# Shaping a minibinder for ribosomal protein uL11

A methionine stands out among the prolines and glycines of this site on large ribosomal subunit protein uL11 from Thermobifida fusca, offering a long, flexible, nonpolar side chain to a 64-residue helical minibinder. All structures and binding outcomes here are computed predictions, and none comes from an experiment.

Target sequence: MPPKKKLAAVVKVQLPAGQATPAPPVGTALGPHGVNIMEFCKQYNAATESQRGNIIPVEISIYEDRSFSFVTKTPPAPALILKAAGLEKGASTPSRSVAGSITRDQVREIAQTKLPDLNTTSLEAAEKIIAGTARSMGIEVK

Starting binder: SRMRRELRRMIEYLERRFPELISERDVRFLRRFLREYGEDRTFNLLENWLEYLEEKEEERRRAQ

Modelled complex:
């Protein structure tokens, strides 16, 4: 049986999707551990290319043999719903009435984005979860 | 030391070779990194950065 890798460090950074480079913060986070930074950049950029324009939180696990793995996360569903509805935070905006609306196409896009983070394997179920969250926030799904 | 001097030459080479991609901020980061983490880690970082820069330049040439 091949031995399992031992974890040496866990580092967390936020990087623009598809645009990781060896410059800071990647170089700062990974450089002290002697990992193959170029390989990380290639894998991260490939994994996040579809999300360009967003800043993606990533958790990087660094192993004692200087290998790595990483997990990317998407913004929380409420944040994505507010963005789709065109709502901005403001000091005087809270309301208990219907605050806005999103379309079913927007729900589908959010569901596709969040699908890897949800406890479901079906896009239809993910859409229902996103729509339910929106309604609980006072946002109408048209 | 000879290694530290060689690493400083590599940093200057990156700046001269890739002036559109390497900023003064990057040079200052590399110098600070060398002071804090030493020669072996800095050499590894520079090799990876050089590889990245060479790939970016190759992509640019293919687009012409």
């Amino acid at each position: 049986m091949p031995p399992k890798k031992k974890l040496a460090a866990v580092v967390k950074v936020q990087l623009p999707a598809g645009q990781a480079t060896p410059a800071p913060p990647v170089g700062t986070a990974l450089g002290p551990h002697g990992v193959n930074i170029m390989e990380f950049c290639k894998q991260y950029n490939a994994a996040t290319e579809s999300q360009r324009g967003n800043i993606i939180p990533v958790e990087i696990s660094i192993y004692e043999d200087r290998s790595f793995s990483f997990v990317t996360k998407t913004p929380p569903a409420p944040a994505l719903i507010l963005k789709a509805a065109g709502l901005e935070k403001g000091a005087s905006t809270p309301s208990r009435s219907v605050a806005g609306s999103i379309t079913r196409d927007q729900v589908r896009e959010i569901a596709q984005t969040k699908l890897p983070d949800l406890n479901t394997t079906s896009l239809e179920a993910a859409e229902k979860i996103i729509a339910g969250t929106a309604r609980s926030m006072g946002i109408e799904v048209k | 030391s000879r290694m530290r001097r060689e690493l400083r030459r590599m940093i200057e080479y990156l700046e001269r070779r890739f002036p559109e991609l390497i900023s003064e901020r990057d040079v200052r980061f590399l110098r600070r990194f060398l002071r804090e983490y030493g020669e072996d880690r800095t050499f590894n970082l520079l090799e990876n950065w050089l590889e990245y820069l060479e790939e970016k330049e190759e992509e640019r040439r293919r687009a012409q």

That methionine is the target's M38. Every change is made in the binder, and each variant is compared with the current lead, initially the starting design.

## The binder's outskirts and its aromatic face

Q: What does L21V do in the loop after helix 1?

A: It is predicted to be neutral and is not kept. Neither leucine nor valine makes lasting contact with the target here.

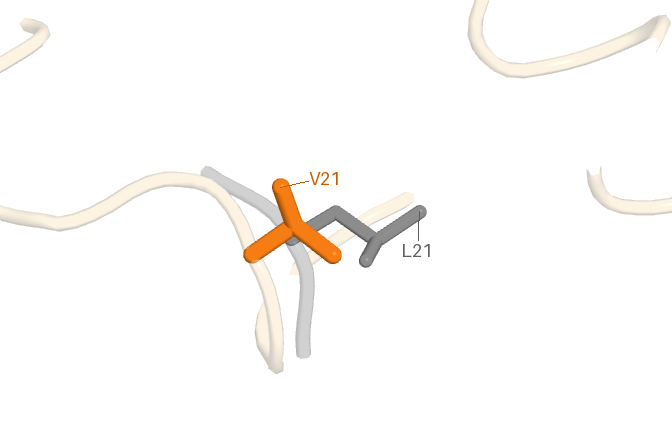
L21V, with the old binder laid onto the new pose, the old side chain gray and the new one orange; target residues, blue in close-ups, are too distant to appear. These views use one predicted model apiece and draw its polar contacts as dashes; the text follows the consensus of the predictions, so the two can differ.

Q: How do W49L and Y52N fare together in helix 3?

A: Computed binding goes down sharply, and the starting design stays. There, W49 rests on the target's P22 and A23, and Y52 on its T21, P22 and M38, but the variant cannot be placed reliably. Aromatic faces pack well against proline rings, so losing both is a plausible cause, though neither change is isolated.

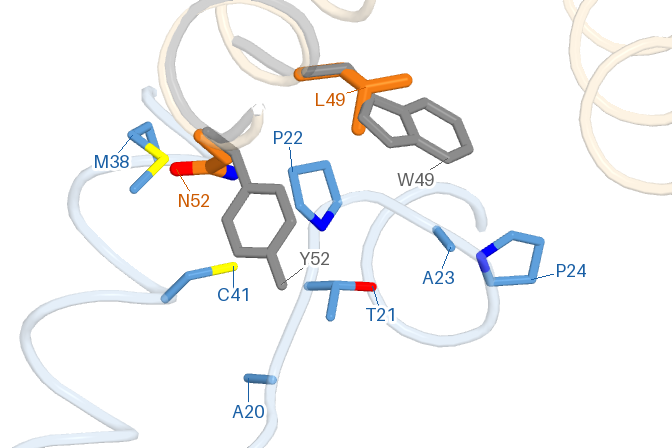
W49L and Y52N, laid onto the earlier pose, near target T21, P22, A23 and M38.

Q: What about R8E with E12D in helix 1?

A: Computed binding holds about level, and the pair is set aside. Neither position engages the target steadily, before or after.

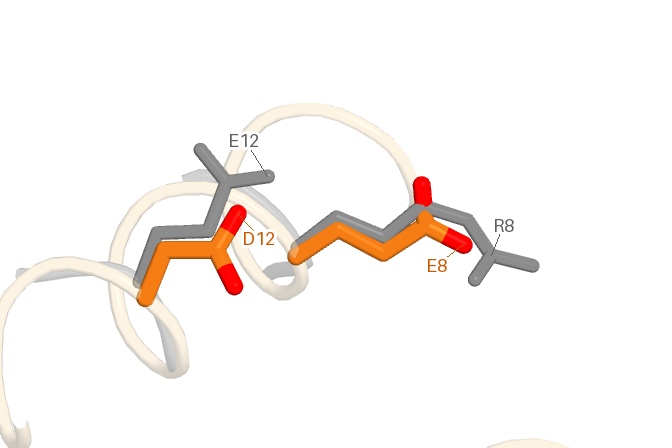
R8E and E12D, with no target residue near enough to draw.

Q: What happens with E51K and Y52E in helix 3?

A: The pair is predicted to diminish binding and is dropped. E51 normally touches the target's M38 and forms a salt bridge with its K42, while Y52 covers the neighboring nonpolar patch. The variant has no dependable pose. Repulsion between lysines or loss of the aromatic ring could be responsible.

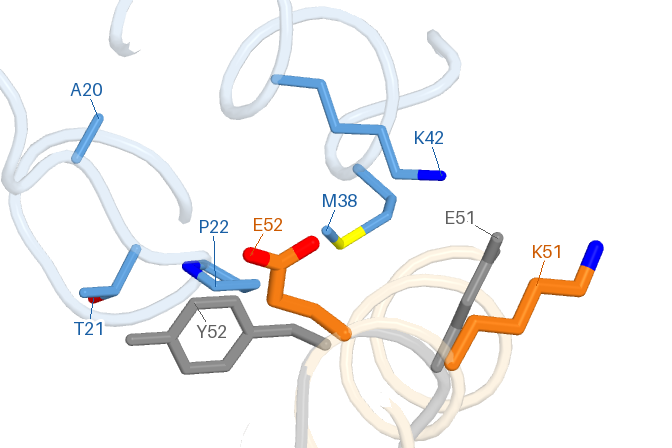
E51K and Y52E, laid onto the earlier pose, near target T21, P22, M38 and K42.

Q: How does F29L in helix 2 combine with R41D in helix 3?

A: The calculation strongly disfavors the combination, so the current lead stands. F29 lies against the target's P24, G27 and T28. R41 runs along target P32, H33 and G34 and hydrogen-bonds to the P32 backbone. Although aspartate would remove a like-charge pairing with target R66, no convincing complex emerges. Either shorter side chain may fail to reach its old partners.

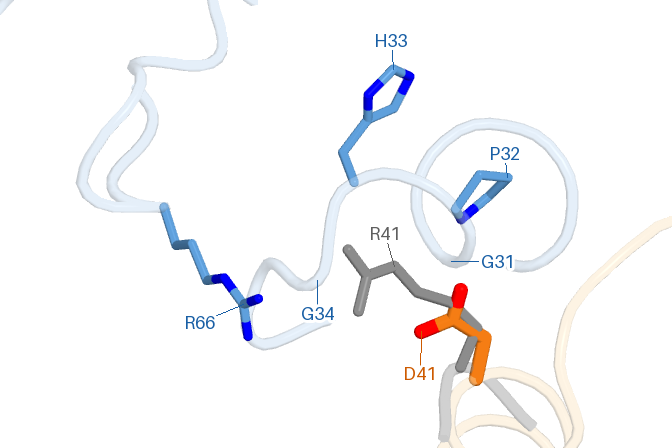
R41D beside target P32, H33, G34 and R66.

## Polar side chains along helix 3

Q: What is the effect of E55Q, further along helix 3?

A: The change is predicted to be neutral and is not adopted. A salt bridge to the target's K42 gives way to packing against its M38. Either the new contact compensates or the bridge contributes little.

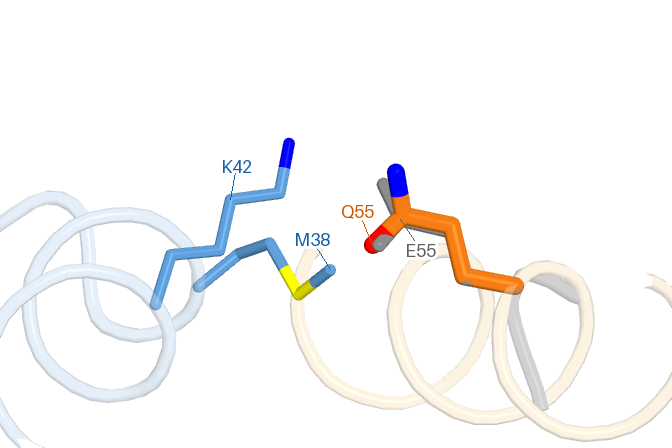
E55Q beside target M38 and K42.

Q: And E55D, at the same position?

A: Computed binding again scarcely moves, and E55 stays. The shorter aspartate loses the bridge and only grazes target M38 and K42. Together, the two variants suggest that this bridge is dispensable, as charge pairs exposed to water often are.

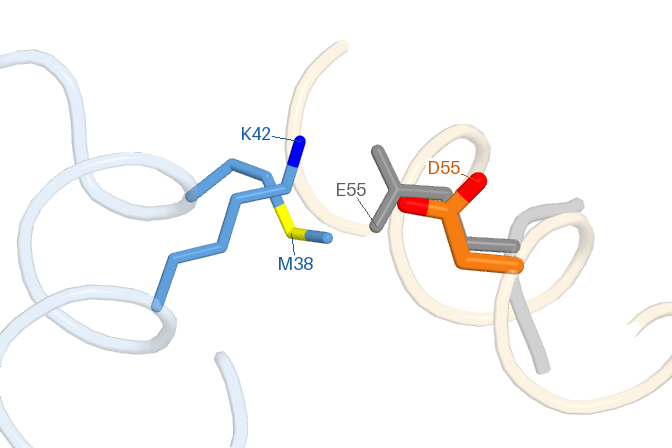
E55D beside target M38 and K42.

Q: What does N44M do, earlier in this helix?

A: It is predicted to be deleterious, so N44 is retained. Both residues touch the target's G34, but only asparagine hydrogen-bonds to the backbone of its V35. Methionine probably leaves that backbone group without a suitable polar partner.

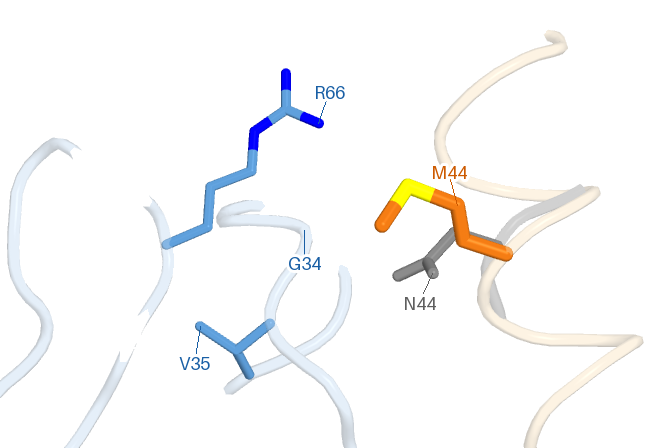
N44M near target G34, V35 and R66.

## Around the target's prolines

Q: How does W49F fare in helix 3?

A: Computed binding goes up sharply, and this variant becomes the current lead. Phenylalanine meets the same target residues as tryptophan, P22 and A23, so the contacts alone do not explain the gain. The smaller ring may simply sit more comfortably against them.

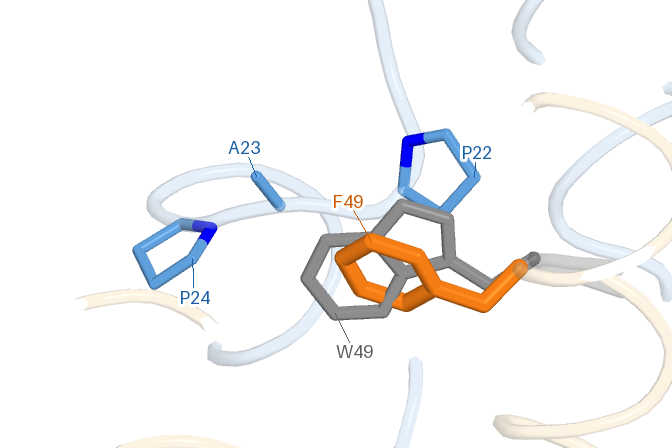
W49F beside target P22, A23 and P24.

Q: What follows from Y37A, in the loop between helices 2 and 3?

A: It is predicted to diminish binding greatly and is discarded. The binder's Y37 leans on the target's P32, whereas the alanine variant finds no well-defined placement. A methyl group probably cannot replace the ring's coverage of that proline.

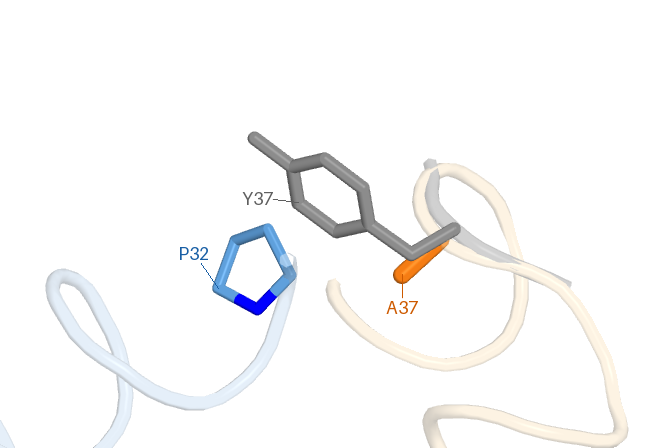
Y37A, laid onto the earlier pose, beside target P32.

Q: What about D26Y in helix 2?

A: This change is strongly disfavored by the calculation, and D26 stays. Aspartate only brushes the target's A23, and with tyrosine the binder's position becomes uncertain. So slight a contact explains little, though a bulky ring might crowd this edge.

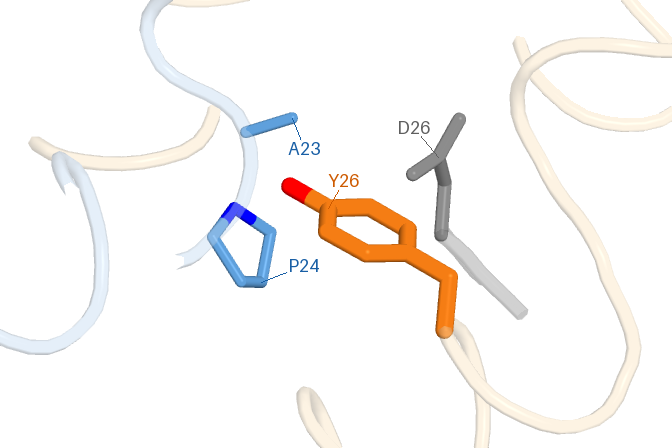
D26Y near target A23 and P24.

## The middle of helix 3 and its supporting scaffold

Q: How do E12D in helix 1 and N48S in helix 3 fare together?

A: They are predicted to boost binding, and both enter the current lead. Position 12 still has no steady target contact. Like asparagine, S48 packs against target I37 and M38 and hydrogen-bonds to their backbone, but it also touches target P22. A smaller polar residue may allow a closer fit. That makes N48S the likelier contributor, although no variant tests it alone.

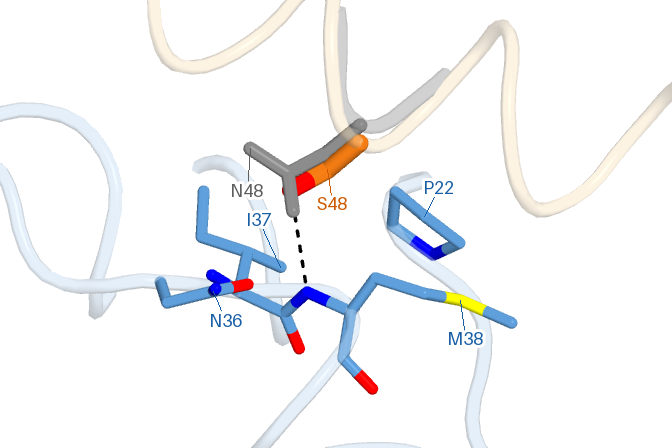
N48S among target P22, N36, I37 and M38.

Q: What does G38P do in the binder loop before helix 3?

A: The calculation favors it, and it joins the current lead. Neither residue holds a contact with the target, and the binder's S48 even stops packing against target I37, so contacts do not account for the result. Proline restricts backbone motion and may steady the loop carrying the binder's Y37.

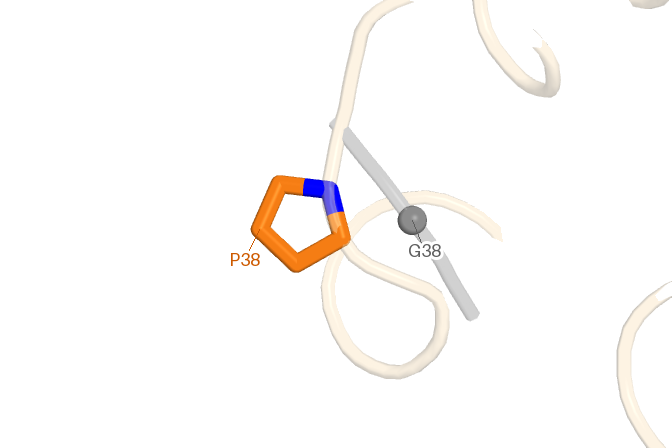
G38P, with no target residue close enough to show.

## Where helices 2 and 3 face the target

Q: What happens when F29S in helix 2 accompanies N44G in helix 3?

A: Computed binding goes down steeply, and neither change is kept. S29 still touches the target's P24 but loses its G27 and T28, while G44 gives up both the packing on target G34 and the hydrogen bond to V35. New contacts from binder D26, F33 and L45 to target P24, T28 and G27, respectively, apparently fail to compensate. The loss cannot be divided between the two changes.

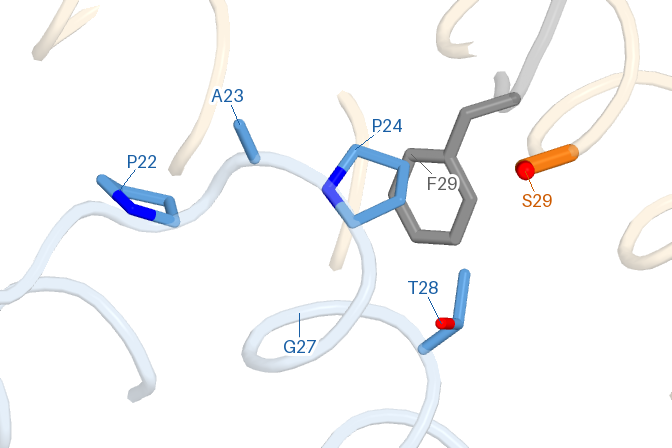
F29S near target P24, G27 and T28.

Q: How does F49R fare in helix 3?

A: It is predicted to be highly deleterious, so F49 remains. Phenylalanine covers the target's P22 and A23, while the arginine variant yields no trustworthy pose. A flexible, charged side chain seems poorly matched to this small nonpolar surface.

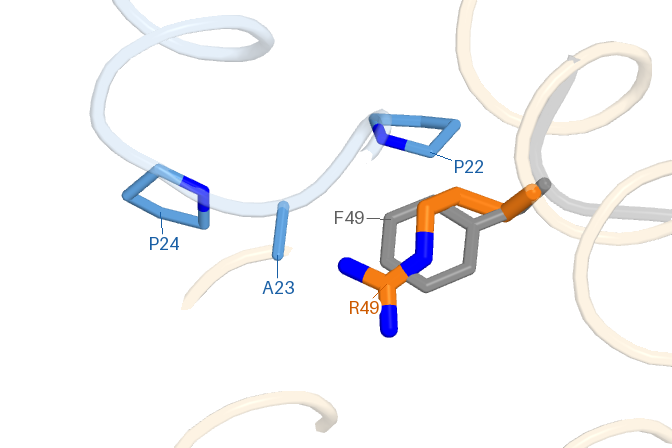
F49R beside target P22, A23 and P24.

Q: What is the effect of D26E with E36R, both in helix 2?

A: The pair is predicted to be neutral, leaving the current lead unchanged. E26 settles against the target's A23, which aspartate hardly reaches, and binder position 36 has no stable contact either way. The added packing brings no evident advantage.

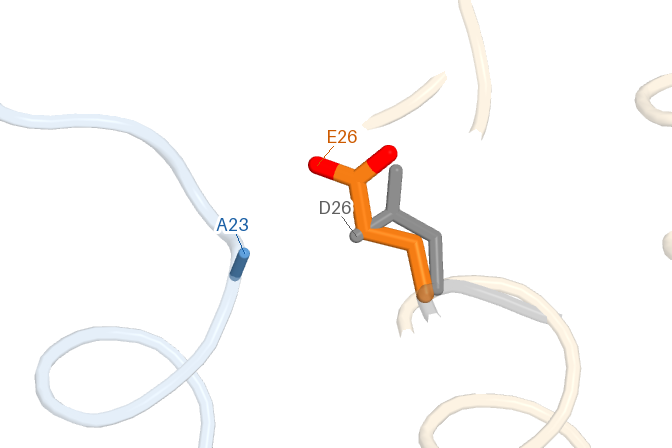
D26E beside target A23.

## The whole interface

The best design overall carries E12D, G38P, N48S and W49F. Its computed binding is far above that of the start, and its interface is modelled with confidence.

Final binder: SRMRRELRRMIDYLERRFPELISERDVRFLRRFLREYPEDRTFNLLESFLEYLEEKEEERRRAQ

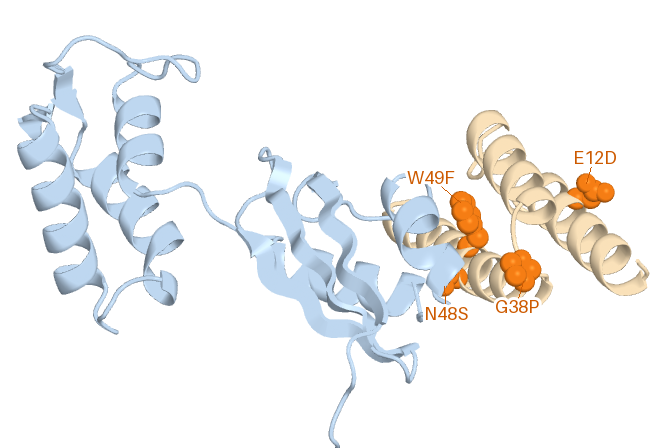
The final complex, with the target pale blue, the binder pale orange and side chains that differ from the start as orange spheres.

The predictions favor aromatic side chains over the target's proline-rich surface. Binder F29 covers target P24, G27 and T28, binder F33 and Y37 meet target P32, and binder F49 and Y52 gather at target P22, with Y52 also reaching M38. At position 49, phenylalanine is much preferred to tryptophan or arginine. The evidence for F29 and Y52 comes only from paired changes, and F33 is untested.

Between these rings, the favored design offers polar groups to the target's backbone: R41 to P32, N44 to V35 and the small S48 to M38. It also has proline at binder position 38, packs L45 against target I37 and pairs D40 with target R66, though those two contacts are untested. The salt bridge from binder E55 to target K42 appears optional.

The calculations argue against replacing the interface rings with small or charged residues, giving up the hydrogen bond at position 44, or putting a bulky ring at position 26. Charge reversals at binder positions 41 and 51 also warrant caution, although each is seen only alongside the loss of an aromatic ring.